The binder, a nanobody, covered a surface formed mainly by β-strands on its target, a Poly A polymerase head domain-containing protein from Bacillales. Every structure and binding outcome described here came from computation rather than measurement.

Target sequence: MQRDNAIEFLGRFTDVEELEMLTVLSGLPSLSAAGPWLAGGAIRRTLIGMELESDFDFFFKNADQLVKFRKDIKSSGAKLINENEHAETYMKRIGSKDRLIQLVKMDFYETPEILLDSFDFSITQLAYDGTDLIFGKYTLWDLPRKKLTLHKLTYGVASMRRLIKYTQQGFTACAGTMKSILEAVVANPDVIQSDVKYVD

Starting nanobody, numbered sequentially along the chain: EVQLVESGGGLVQPGGSLRLSCAASGYTVSSNTNGWYRQAPGKGREFVAAITPKGRTAYADSVKGRFTISRDNSKNTVYLQMNSLRAEDTAVYYCAAILQDDPSTRYWGQGTQVTVSS

Predicted starting complex, target first:
């Protein structure tokens, strides 16, 4: 994993005072090295200059941290609009826009590095702890090249749905990535029996 | 192919009522989150109401107590009952869906105009 100061790193690419991601975060409970952490699409879109149309996904070290974050956003006007056993989604008005805030409760993680190690593709291995950006080993190589590289296959069907989603966004899985997926399935066939209870 | 088709908009006097309908196809309303948004001239689109698979409802503060979101699962249809309408409720109303298997994507209808004027 690679770690850089967020303001210094983002300042190489844009004026950080104008970053929409940081403005949204200022309307939400604080992040810290010990959690909670932001990870996923909001960071990726900020880095590649795309519109922030994705959820803001938050991850936690433990249940107590999640309960506190939930309490804080509800007391400041967030409204629960979706819930399942893996996550809760809230709508909160921050500035002039309504934002989707997702609290992930499927699992808890000791560090943002452990969180990112659980992710399937290198381009998804992005976390922010309130001070630093944390990246996967190949994340900064693959992002500007729009390449899909497999990091870990745990829920095979879910990862294939995400592969299709990223391909529709202009990312490419080359033959090497397809081979890595097939090798991961051969090495551990249990990934095929993913928990996809709401598929068709 | 997810499709959402709104109906029931129109002209109404202040204090009046309207019921909006959203006929959904390509997904099951009872298994997903459905909502209503509105956009007034010169403003951004704003949240109005949502109903979750478990039937939990949420409302914007500006409409709470006056608007009721509901659904009819047998007709795969979502409703918005709007009571005690005010001039500031004038907007295009959009039906929306968030699917459980792809919650990052929001699906929209074409919108229906609601005009509240004396």
């Amino acid at each position: 994993m690679q770690r850089d100061n967020a303001i210094e790193f983002l300042g190489r690419f844009t004026d950080v005072e104008e970053l929409e991601m940081l403005t949204v975060l200022s309307g939400l409970p604080s992040l810290s090295a010990a959690g909670p952490w932001l990870a996923g699409g909001a960071i990726r879109r900020t880095l590649i200059g795309m519109e922030l149309e994705s959820d803001f996904d938050f991850f936690f070290k433990n249940a107590d941290q999640l309960v506190k974050f939930r309490k804080d956003i509800k007391s400041s006007g967030a409204k629960l609009i979706n819930e399942n056993e893996h996550a809760e989604t809230y709508m909160k008005r921050i500035g002039s826009k309504d934002r989707l805030i997702q609290l992930v409760k499927m699992d808890f993680y000791e560090t943002p590095e452990i969180l990112l190690d659980s992710f399937d593709f290198s381009i998804t291995q992005l976390a922010y702890d309130g001070t630093d950006l944390i990246f996967g080993k190949y994340t900064l190589w693959d992002l500007p090249r729009k390449k899909l590289t497999l990091h870990k296959l745990t829920y095979g069907v879910a990862s294939m749905r995400r592969l299709i989603k990223y391909t529709q966004q202009g990312f490419t899985a080359c033959a090497g990535t397809m081979k890595s997926i097939l090798e991961a399935v051969v090495a551990n066939p249990d990934v095929i029996q993913s928990d996809v209870k709401y598929v068709d | 192919e997810v499709q959402l088709v709104e109906s029931g908009g129109g002209l109404v006097q202040p204090g009046g009522s309207l019921r909006l309908s959203c006929a959904a196809s390509g997904y099951t309303v009872s298994s997903n989150t459905n909502g209503w948004y509105r956009q007034a001239p010169g403003k951004g689109r704003e949240f109005v109401a949502a109903i979750t698979p478990k039937g939990r409802t949420a409302y914007a503060d500006s409409v709470k107590g006056r608007f009721t979101i509901s659904r009819d699962n047998s007709k795969n249809t979502v409703y918005l009952q709007m009571n005690s309408l005010r001039a500031e409720d004038t907007a295009v109303y959009y039906c929306a869906a968030i699917l459980q298997d792809d919650p990052s994507t929001r699906y929209w209808g074409q919108g229906t105009q609601v005009t509240v004027s004396s």

At the start, the binder's T33, F47, A50 and T52 gathered around target I81, and its T33 and Q100 hydrogen-bonded to target N82. Binder Y37 and F47 lay against target M91, while binder D61 formed a salt bridge with target K79. Each mutant was compared with the parent sequence, meaning the best design up to that point.

The first mutant, R56P, replaced a CDR2 arginine that rested against target L80. With this edit, predicted affinity fell, and the binder could no longer be placed reliably. Proline lacks arginine's reach and restricts the backbone, so it may have both removed the contact and distorted the loop.

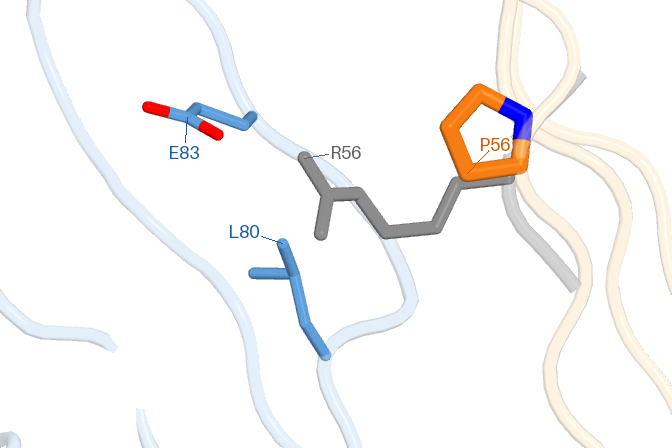
R56P near target L80 and E83, with the old side chain in gray, the new one in orange and target residues in blue. In every panel, a dashed line is a polar contact in that particular model; some don't hold up in repeat predictions, and the text doesn't count them.

Q100F changed a CDR3 glutamine that hydrogen-bonded to target N82. This mutant was predicted to bind less strongly, and its position on the target was uncertain. A phenyl ring cannot replace an amide's hydrogen bond, which probably made it a poor neighbor for the asparagine.

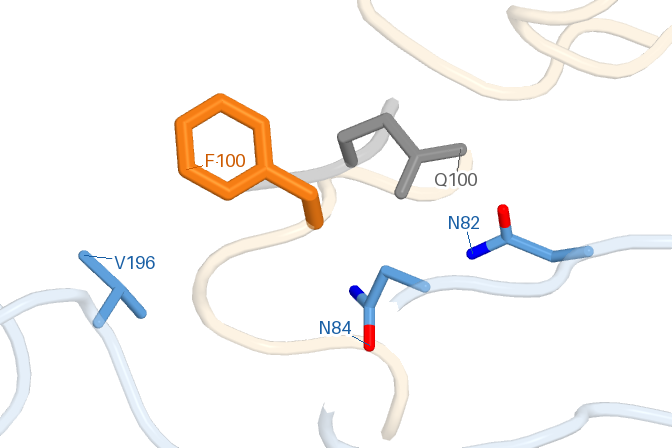
Q100F with target N82, N84 and V196.

A50V enlarged a CDR2 alanine that sat against target I81. The predicted binding advantage went to the parent sequence, and no dependable complex emerged. Although valine suits a hydrophobic partner, its extra methyl groups may have crowded an already close fit.

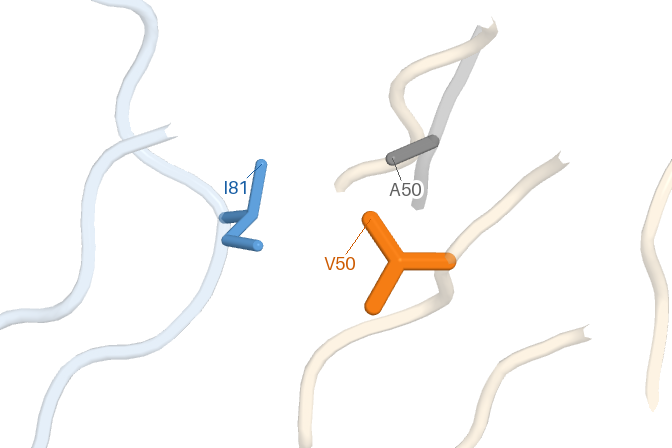
A50V beside target I81.

D101F altered a CDR3 aspartate that only grazed target R161 and Y198. Modelled affinity dropped, and the binding orientation became unclear. Such faint contacts did not explain the loss.

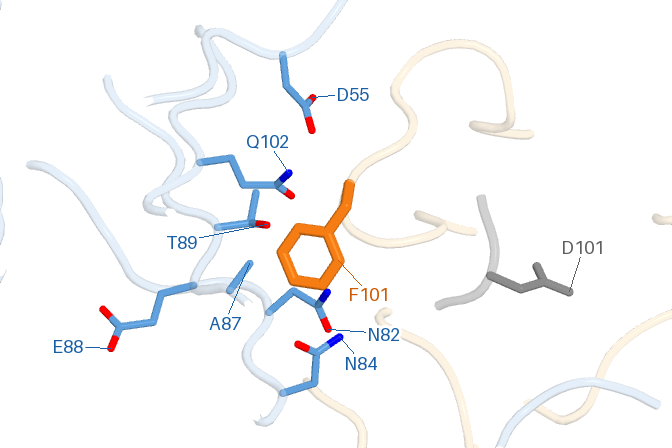
D101F overlaid on the parent pose, with target residues including N82, N84 and Q102.

D101R reversed the charge of the same aspartate, on the fringe of target R161 and Y198. This mutant was also expected to bind less strongly and lacked a well-defined placement. Since both replacements were bulky and removed the negative charge, a small acidic residue may have suited the loop or the nearby target arginine.

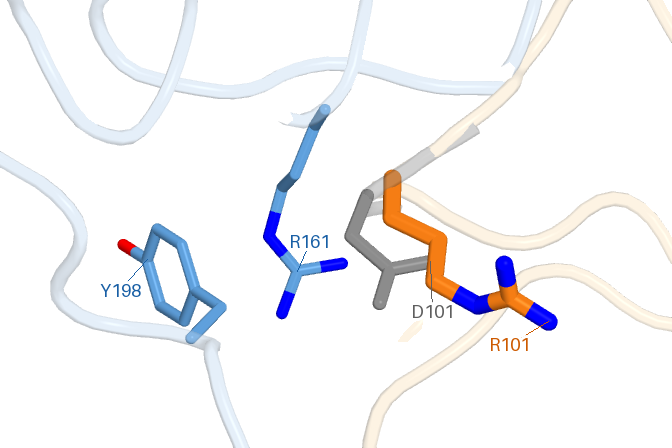
D101R overlaid on the parent pose, with target R161 and Y198.

A58D replaced a CDR2 alanine that lightly brushed target K79, L80 and I81. In predicted binding, the mutant held a large advantage and became the parent sequence. D58 lay against target K79 and L80 and hydrogen-bonded to the L80 backbone, probably anchoring CDR2 to the strand, with the lysine's positive charge nearby.

The pose also shifted. Binder F47 reached target K79, binder T52 reached target L80, and binder R56 approached the like-charged target K74. The binder gave up the hydrogen bonds from T33 to the target I81 backbone and from F47 to target D98, along with A50's contact with I81.

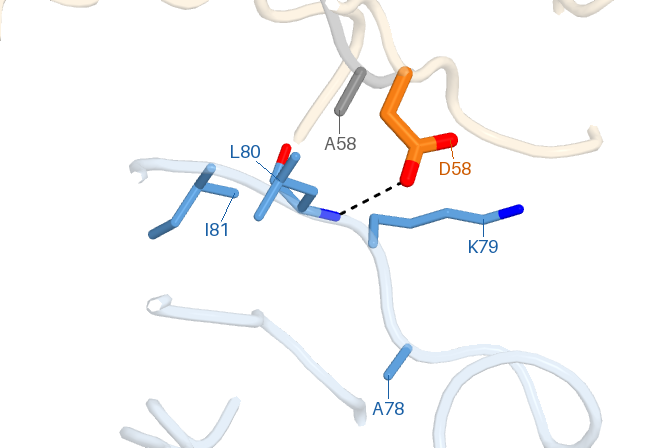
A58D with target A78, K79, L80 and I81.

S104I changed a CDR3 serine that had no consistent contact with the target. Predicted affinity fell steeply, and the complex was poorly defined. No lost contact accounted for this, although a branched, hydrophobic side chain might have altered the loop's shape.

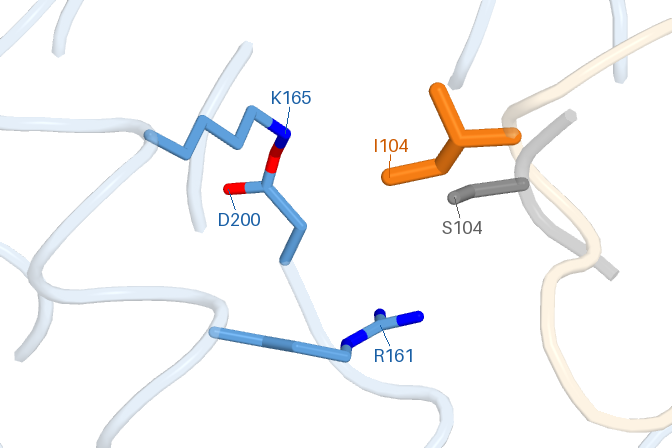
S104I overlaid on the parent pose, with target R161, K165 and D200.

K54R exchanged a CDR2 lysine that just reached target E83. The mutant was predicted to bind much less strongly, with no trustworthy placement. The charge was preserved, and the lysine's slight contact offered no clear explanation.

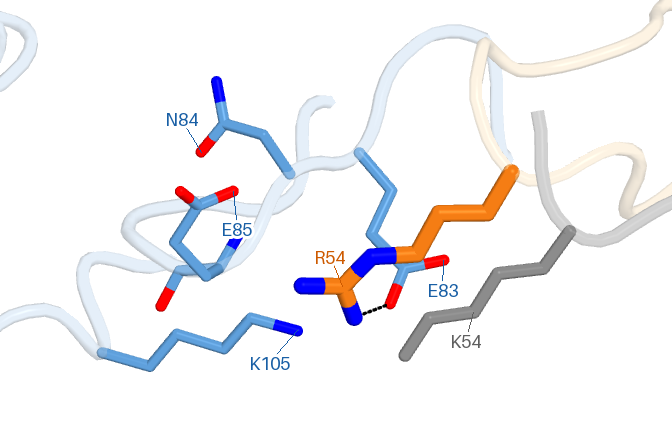
K54R with target E83, N84, E85 and K105.

P103D replaced a CDR3 proline at the margin of target N82 and N84. The computed binding comparison heavily favored the parent sequence. D103 hydrogen-bonded to target N84 and touched target K197, but binder Q100 lost its hydrogen bond to N82. Proline may have held the loop in a shape that supported that bond, and the new contacts apparently did not compensate.

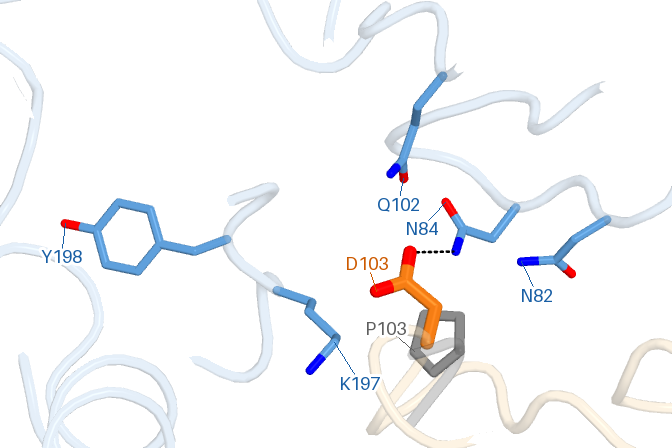
P103D with target residues including N82, N84 and K197.

T33S removed a methyl group from the CDR1 threonine that leaned on target N82 and hydrogen-bonded to it. Predicted affinity rose, and the edit was carried forward. Serine kept both interactions, while binder A50 and I98 gained contact with target I81 and binder R106 with target L100. The smaller side chain probably let its neighbors settle closer without sacrificing the hydroxyl.

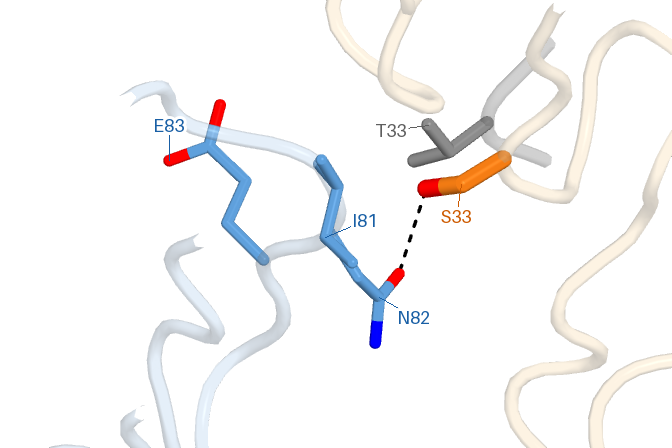
T33S with target I81, N82 and E83.

The next mutant was S33G+D58L+I98H+S104N. In the parent sequence, S33 hydrogen-bonded to target N82, and D58 touched target K79 and bonded to the L80 backbone. In CDR3, I98 lay against target I81 and N82, and S104 skimmed target K165. The mutant was expected to bind far less strongly and could not be positioned with confidence. Glycine and leucine removed hydrogen-bonding groups, and histidine put a polar ring at a partly hydrophobic contact, but no single edit could be blamed.

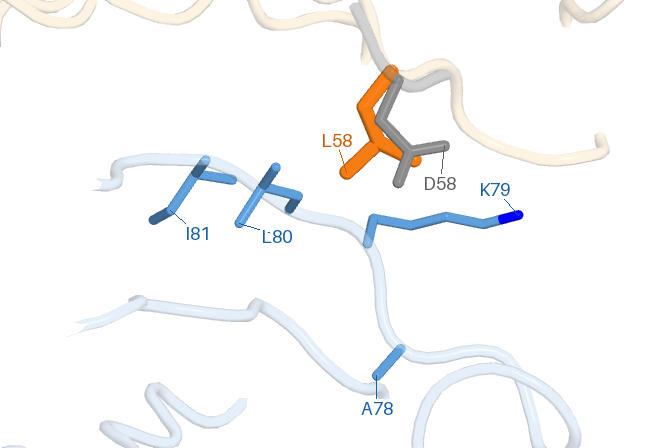
D58L overlaid on the parent pose, with target A78, K79, L80 and I81.

P53D+Y59L+S104D+R106W combined edits in CDR2 and CDR3. Binder P53 had grazed target N82 and E83, and the Y59 backbone had hydrogen-bonded to target K79. Binder S104 had brushed target K165, and R106 had rested on target L100. The predicted binding advantage went to the mutant, which became the parent sequence.

W106 spanned target I81 and L100, a hydrophobic pair plausibly well suited to its broad ring. L59 kept the backbone bond, D104 made no lasting contact, and D53 sat near the like-charged target E83. Elsewhere, binder Q100 gained a hydrogen bond to the E83 backbone, binder I98 left target I81, and binder K64 approached target K79, another like charge. The gain could be assigned only to the edits as a group.

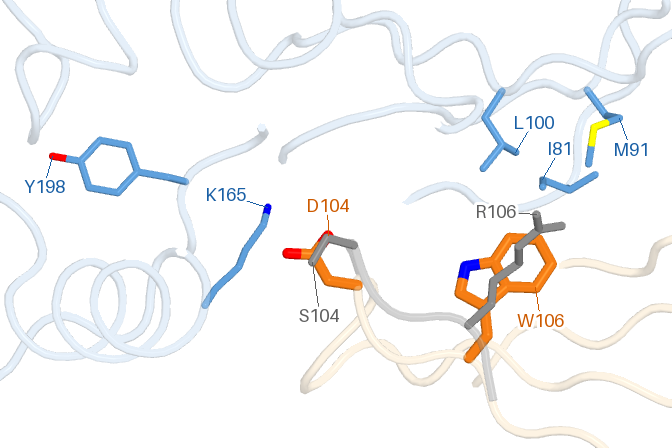
R106W and S104D with target I81, M91, L100, K165 and Y198.

D58M replaced the CDR2 aspartate that touched target K79 and hydrogen-bonded to the L80 backbone. Modelled affinity dropped sharply, and the binder's placement became unreliable. Methionine offered neither the charge nor comparable hydrogen bonding, which suggested that aspartate's benefit over alanine came from its polar group more than from its size.

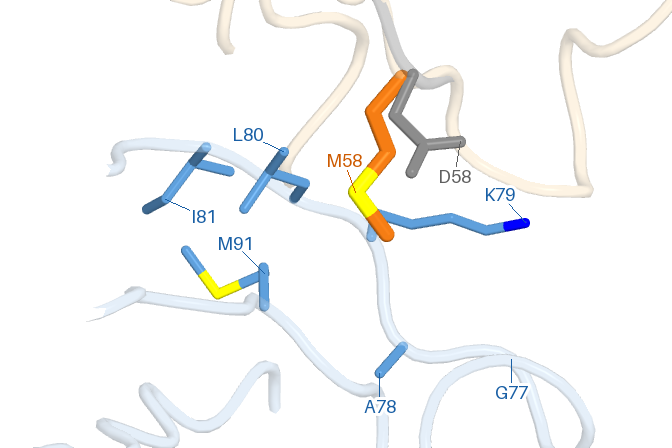
D58M overlaid on the parent pose, with target residues including K79, L80 and I81.

S33T restored the methyl group to the CDR1 serine that contacted and hydrogen-bonded to target N82. This mutant was predicted to bind less strongly. Threonine kept those interactions, but binder K54 lost a salt bridge to target E83, binder D53 moved away from E83, and binder L59 lost its backbone bond to target K79. The methyl group probably disturbed the seating of CDR2, and serine had now been favored in two backgrounds.

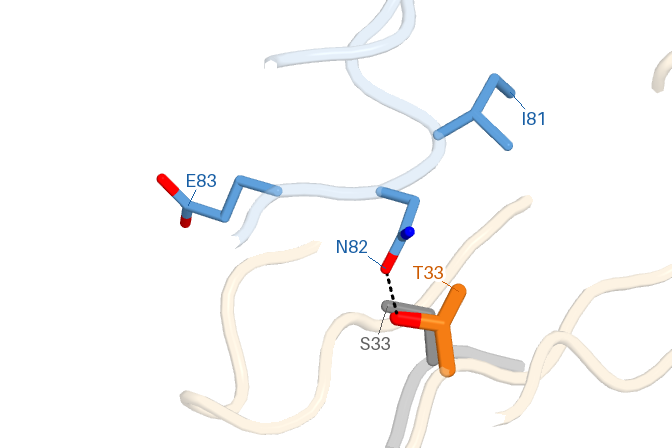
S33T with target I81, N82 and E83.

R56K changed the CDR2 arginine, which by then lay against target L80 and E83 and formed a salt bridge with E83. Predicted binding was about level, and the parent sequence was retained. Lysine kept the salt bridge but not the packing. Binder K54 lost its own bridge to E83, perhaps offset by binder D53 leaving that like charge. Unlike the earlier proline, either long, basic side chain seemed adequate here.

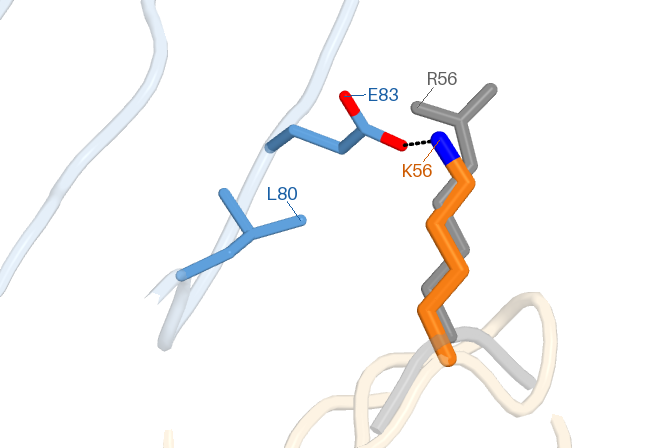
R56K with target L80 and E83.

S33H put an imidazole ring in place of the CDR1 hydroxyl that bonded to target N82. Predicted affinity fell greatly, and no credible binding arrangement was found. Histidine can form hydrogen bonds, but it was probably too large for a site where even threonine fared worse than serine.

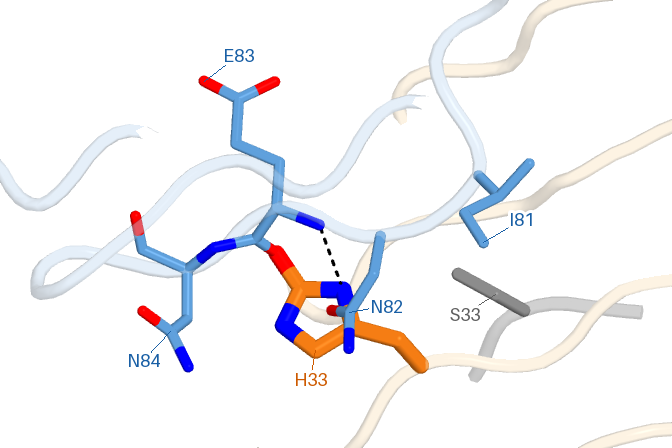
S33H with target I81, N82, E83 and N84.

The best design overall was T33S+P53D+A58D+Y59L+S104D+R106W. It was predicted to bind far more strongly than the starting nanobody, and its interface was modelled with confidence.

Final sequence: EVQLVESGGGLVQPGGSLRLSCAASGYTVSSNSNGWYRQAPGKGREFVAAITDKGRTDLADSVKGRFTISRDNSKNTVYLQMNSLRAEDTAVYYCAAILQDDPDTWYWGQGTQVTVSS

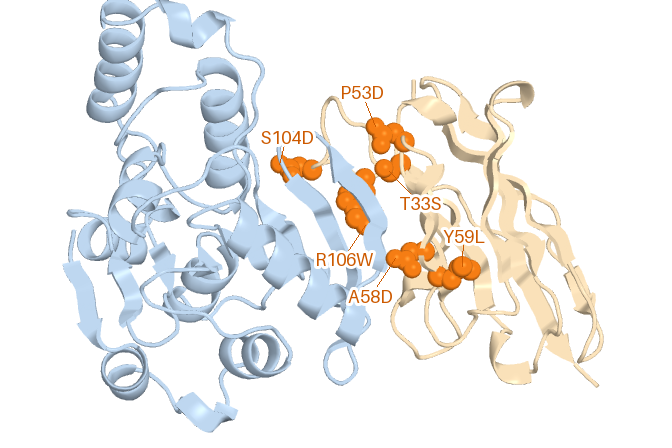
The final complex, with the target in pale blue, the binder in pale orange and side chains that differ from the start as orange spheres.

The predictions favored a binder that followed the target strand from K79 to N84 with closely fitted polar groups. The clearest preferences were for aspartate at binder position 58, bonding to the target L80 backbone, and for small, hydroxyl-bearing serine at 33, facing target N82. Glutamine at binder position 100 bonded to target N82, E83 and N84, possibly supported by proline at 103. Target E83 paired with binder K54 and with arginine or lysine at 56, while target K79 and K197 paired with binder D61 and D102.

Hydrophobic contact centered on target I81, M91 and L100, which were covered by binder Y37, F47, W106 and the small A50. Of these, the aromatic residues were never tested individually. The predictions argued against extra bulk at binder positions 33 and 50, hydrophobic replacements at 58, 100 and 104, proline at 56 and aspartate at 103. They also disfavored arginine at 54 and phenylalanine or arginine at 101, where the original residues had scarcely touched the target when those edits were tried.